Changing an antibody Fv against a Limosilactobacillus DUF3892 protein

The target is the DUF3892 domain-containing protein from Limosilactobacillus: MSSHSYQIVAIKTKYSFSDTPEDIIAVKLSFDYVESVPDVISSIKYGSTYYYTDRFGYKSEVEVVHPTHGDPYIRTKANYTTKDNLLSLPRF

The starting Fv, numbered sequentially along each chain, is: VH: EVKLVESGGGLVQPGGSLRLSCATSGFTFSDYSMAWVRQPPGKALEWLAFIQSASAGETTDYSASVKGRFTISRDNSQSILYLQMNTLRAEDSATYYCARHNTEQNGYQYWGQGTLVTVSA VL: QVLMTQTPLSLPVSLGDQASISCRSSQSFVPPHRSNLIEWYLQKPGQSPKLLIYKASNRASGVPDRFSGSGSGTDFTLKISRVEAEDLGVYYCFQTLQAPSTFGGGTKLEIK

Every structure and every statement about binding here comes from computation rather than experiment.

The first step changes light Val30 to Ile and light Pro31 to Leu. The variant is predicted to bind far less tightly than the incumbent, the starting design. In CDR-L1, Val30 and Pro31 both rest against target Tyr46, and the proline also covers Ser42 and Ser43 on the same helix. Ile30 finds no steady contact and Leu31 keeps only Ser43, suggesting that bulkier side chains fit this surface poorly.

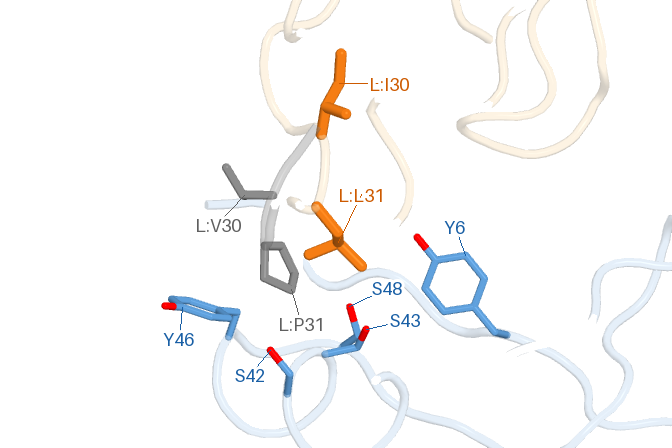
Light Val30 to Ile and Pro31 to Leu near target Ser42, Ser43 and Tyr46, with old side chains gray, new ones orange and target residues blue. Dashes in these pictures mark polar contacts in a single prediction; the text goes by what most predictions agree on, which may be fewer bonds.

Next come heavy Gln52 to Glu, light Asn36 to Leu and light Leu37 to Asp. Under these changes, predicted binding is much worse. Gln52, in CDR-H2, had hydrogen-bonded to the backbone of target Leu29 and Ser30 and lain against Asp32, while Asn36 and Leu37 held target Tyr33. The variant cannot be placed reliably, but a new carboxylate beside Asp32 is one plausible liability.

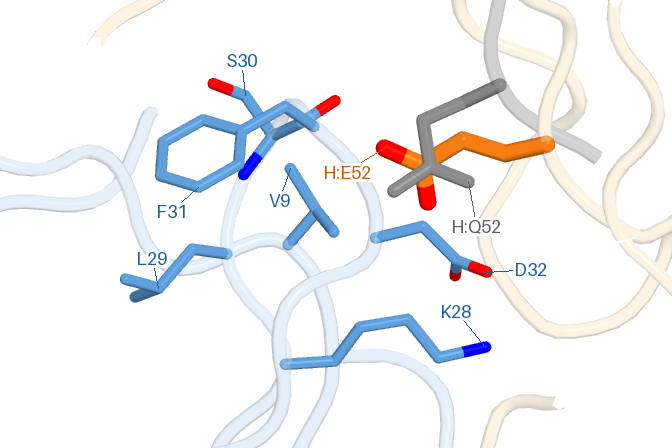
Heavy Gln52 to Glu, with target Leu29, Ser30 and Asp32.

Following heavy Ser55 to Met, heavy His101 to Arg and light Leu97 to Thr, the Fv is expected to bind far more weakly. Ser55 only grazed target Pro90, but His101 in CDR-H3 hydrogen-bonded to target Asp32, and Leu97 in CDR-L3 lay against target His4. Arginine could in principle pair with Asp32, yet no trustworthy complex emerges, and the blame cannot be divided.

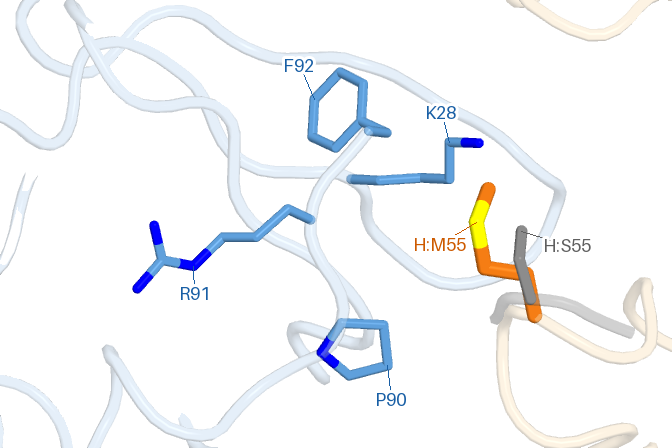
Heavy Ser55 to Met, with target Lys28 and Pro90.

Carrying light Ser28 to Lys and light Arg34 to Gly, the modelled complex appears much less stable than the incumbent. Ser28 merely brushed target Ser2. Arg34 formed a salt bridge with target Glu35, hydrogen-bonded to Tyr6, Ser43 and Tyr50, and leaned on the Tyr6 ring. The new arrangement is uncertain, though glycine presumably leaves that site empty.

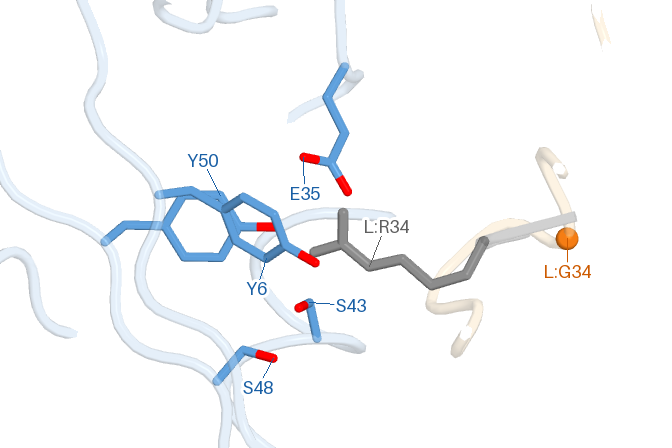
Light Arg34 to Gly, with target Tyr6, Glu35, Ser43 and Tyr50.

Heavy Phe50 to Ile, heavy Asn106 to Phe and light Thr96 to Trp together make a binder predicted to be less potent. Phe50 spanned target Phe31 and Asp32, whereas isoleucine reaches only Phe31. Phe106 loses the asparagine's contact with target Tyr33, and Trp96 touches Phe31 just as threonine did. The added rings apparently find no new partners.

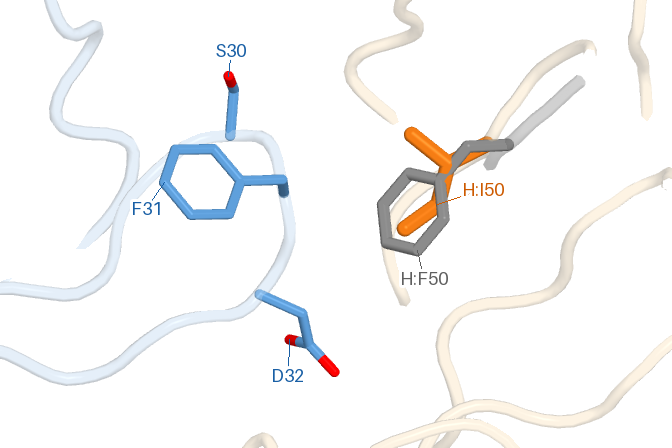
Heavy Phe50 to Ile, with target Phe31 and Asp32.

With heavy Gln52 to Ala and heavy Asn106 to Ser, the computed complex is far less tight than the incumbent. Ala52 gives up the backbone hydrogen bonds and hardly reaches target Ser30, while Ser106 only skims target Tyr33. Both side chains are probably too short to bridge the gap.

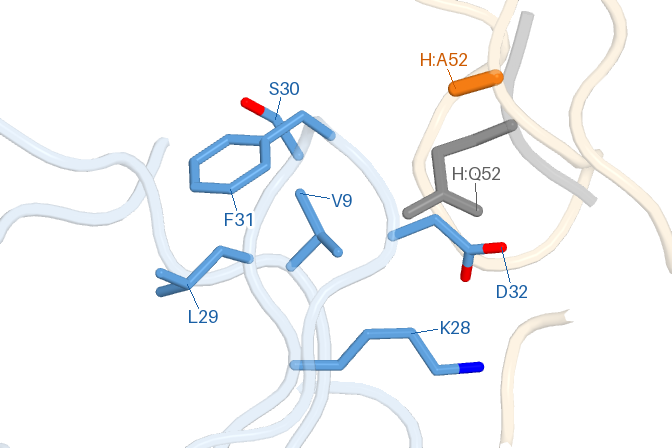
Heavy Gln52 to Ala, with target Leu29, Ser30 and Asp32.

The next step combines heavy Phe50 to Leu, heavy Asn106 to Ser and light Leu37 to Gly. Predicted binding is worse. Leu50 keeps target Asp32 but loses Phe31, the reverse of isoleucine, so neither seems to cover what the ring does. Ser106 and Gly37 withdraw from target Tyr33, which also loses its hydrogen bond to light Asn36.

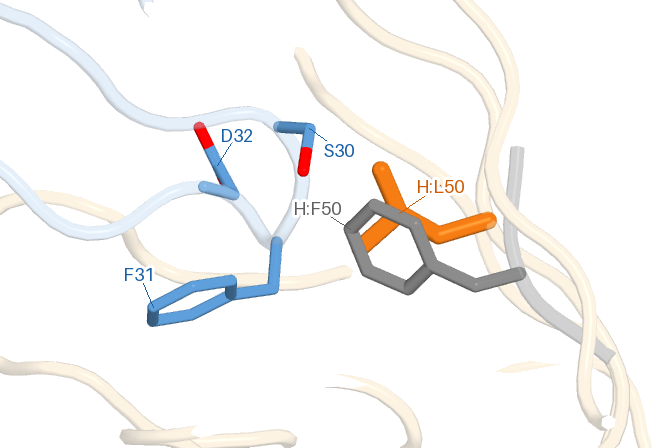
Heavy Phe50 to Leu, with target Phe31 and Asp32.

After heavy Phe50 to Val, heavy Thr103 to Asn and light Arg34 to Val, the Fv is predicted to bind much more weakly. These changes disturb the ring against target Phe31, the threonine's hydrogen bond to Asp32 and the arginine's network around Tyr6 all at once. The model settles on no dependable placement, so their separate costs are unknown.

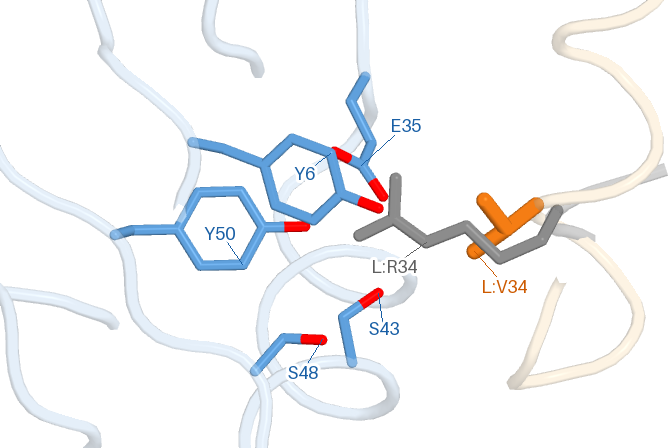
Light Arg34 to Val, with target Tyr6, Glu35, Ser43 and Tyr50.

Carrying heavy Gln52 to Leu alone, the modelled complex appears more stable, and it becomes the incumbent. Leucine cannot make the glutamine's hydrogen bonds, but it stays against target Ser30 and Asp32 and also reaches Val9. That hydrophobic contact may be what compensates. Set beside alanine, it suggests that filling this space matters more than polarity.

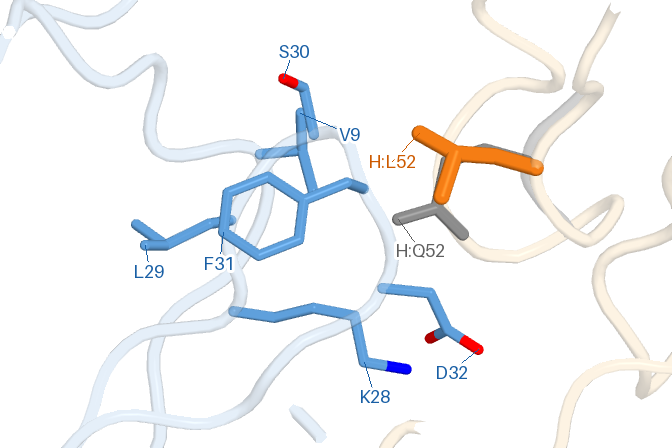
Heavy Gln52 to Leu, with target Val9, Ser30 and Asp32.

Heavy Ser33 to Leu with light Arg34 to Phe gives a binder expected to be less potent than this incumbent. In CDR-H1, Leu33 trades the serine's hydrogen bond to target Asp32 for contact with Phe31, and heavy Phe50 and Leu52 both lose touch with Asp32. Phe34 lies against target Tyr6 and Ser43 but sacrifices the salt bridge and hydrogen bonds. Either loss could contribute.

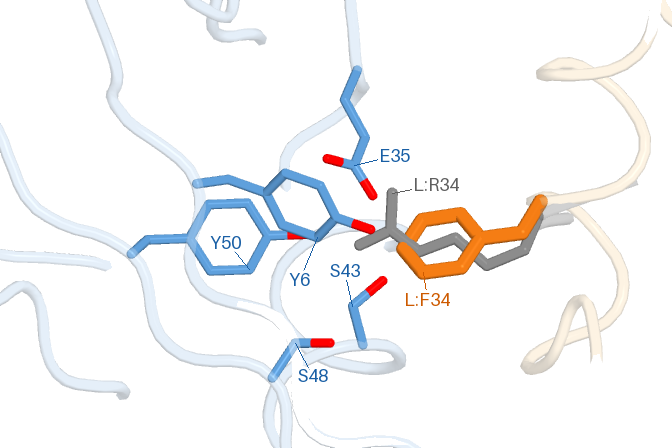
Light Arg34 to Phe, with target Tyr6, Glu35 and Ser43.

The variant with heavy His101 to Tyr and light Thr96 to Leu is predicted to bind far less tightly. His101 had hydrogen-bonded to target Asp32, and Thr96 had touched Phe31. No reliable structure results. As with arginine earlier, the larger residue may not fit the histidine's place, though neither is tested alone.

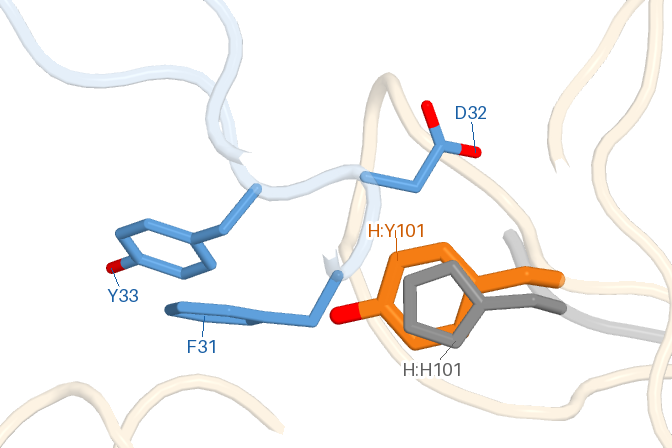
Heavy His101 to Tyr, with target Phe31, Asp32 and Tyr33.

Under light Arg34 to Phe and light Ala99 to Ile, predicted binding is better, and both changes enter the incumbent. Phe34 again meets target Tyr6 and Ser43, while Ile99 in CDR-L3 reaches target Phe31, where alanine made no lasting contact. The salt bridge is therefore dispensable in this setting. The earlier Phe34 variant had the same parent, so the difference lies in having Ile99, lacking heavy Leu33, or both.

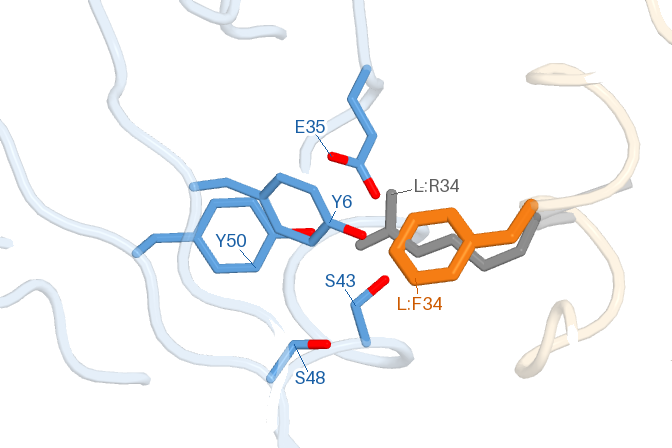
Light Arg34 to Phe, with target Tyr6, Ser43 and Tyr50.

Following heavy Phe50 to Ile, heavy Thr103 to Asn and light Thr96 to Leu, the Fv is expected to bind more weakly. Ile50 again keeps target Phe31 and loses Asp32, and Asn103 drops the threonine's hydrogen bond and packing there. Leu96 simply preserves the Phe31 contact. Heavy Ser33 picks up a hydrogen bond to Asp32, but apparently that is not enough.

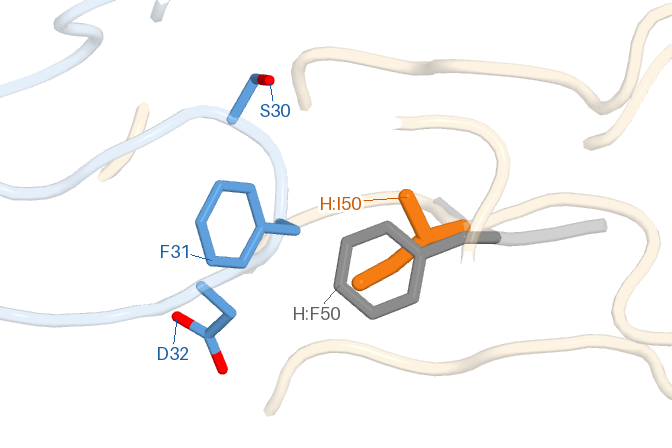
Heavy Phe50 to Ile, with target Ser30, Phe31 and Asp32.

Carrying heavy Ser33 to Leu, heavy Leu52 back to Gln and light Asn36 to His, the modelled complex appears more stable, and all three changes are kept. Leu33 adds target Phe31 to the serine's contact with Asp32. Gln52 hydrogen-bonds to Asp32 and the Ser30 backbone, while heavy Ala56 takes over Val9. His36 holds target Tyr33 much as asparagine did. Perhaps glutamine supplies the polar partner that Leu33 cannot, which would fit Leu33's poorer showing beside Leu52, but no single change can be credited.

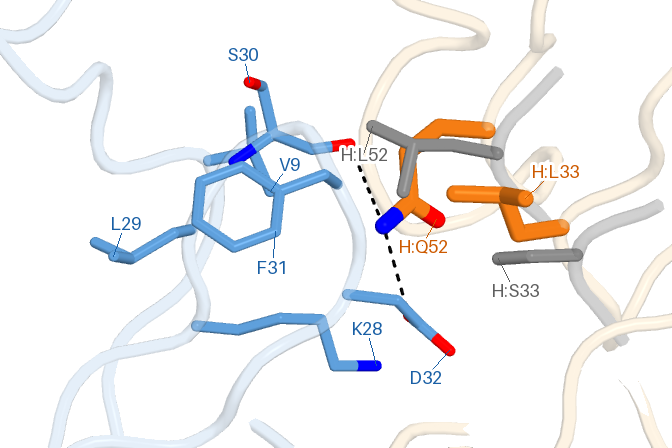
Heavy Leu52 to Gln and Ser33 to Leu, with target Val9, Ser30, Phe31 and Asp32.

Light Pro31 to His, on its own, makes a binder predicted to be far less potent than the incumbent. Where proline sat against target Ser42, Ser43 and Tyr46, histidine just grazes Asp39 and Ser43. Light Val30 also loses Tyr46, and light His33 loses Glu35. The proline probably both fits the helix and holds the loop in shape.

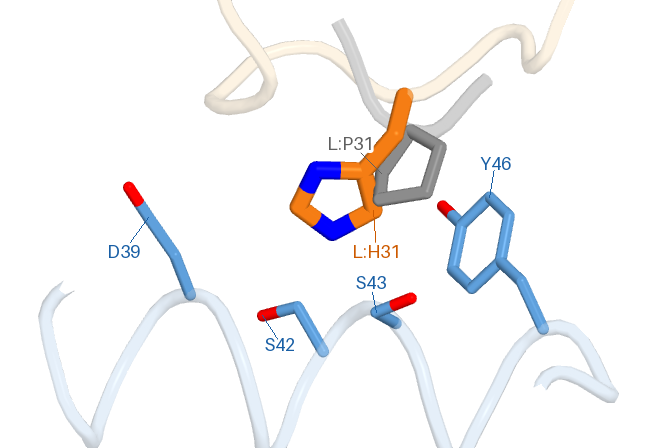
Light Pro31 to His, with target Asp39, Ser42, Ser43 and Tyr46.

The best design overall carries heavy Ser33 to Leu, light Arg34 to Phe, light Asn36 to His and light Ala99 to Ile. Its interface is modelled with confidence, and it is predicted to bind far better than the start.

Its sequence is: VH: EVKLVESGGGLVQPGGSLRLSCATSGFTFSDYLMAWVRQPPGKALEWLAFIQSASAGETTDYSASVKGRFTISRDNSQSILYLQMNTLRAEDSATYYCARHNTEQNGYQYWGQGTLVTVSA VL: QVLMTQTPLSLPVSLGDQASISCRSSQSFVPPHFSHLIEWYLQKPGQSPKLLIYKASNRASGVPDRFSGSGSGTDFTLKISRVEAEDLGVYYCFQTLQIPSTFGGGTKLEIK

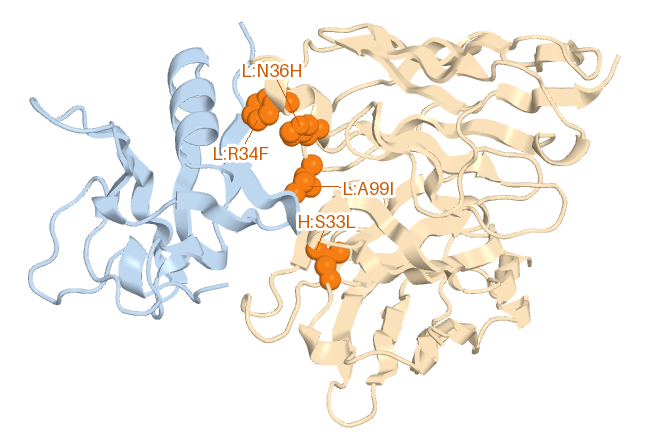
The final complex, target pale blue and binder pale orange, with side chains that differ from the start as orange spheres.

The predictions favor a binder that encloses target Phe31 with heavy Leu33 and Phe50 and light Leu37, Thr96 and Ile99, while offering the neighbouring Asp32 hydrogen bonds from heavy Gln52, His101 and Thr103. Heavy position 52 seems to need a neutral side chain of some length, glutamine or leucine depending on its neighbours. Target Tyr33 is served by heavy Asn106 and a hydrogen-bonding residue at light 36, and Tyr6 by a large side chain at light 34, which need not be charged. Along the helix, the models prefer compact light Val30 and Pro31, with His33 reaching target Glu35 and Ser43.

The clearest thing to avoid is replacing light Pro31. Aliphatic residues at heavy 50, larger ones at heavy 101, glutamate at heavy 52 and small ones at heavy 52 or 106 or light 34 or 37 also accompany weaker predicted binding, although each appears only alongside other changes.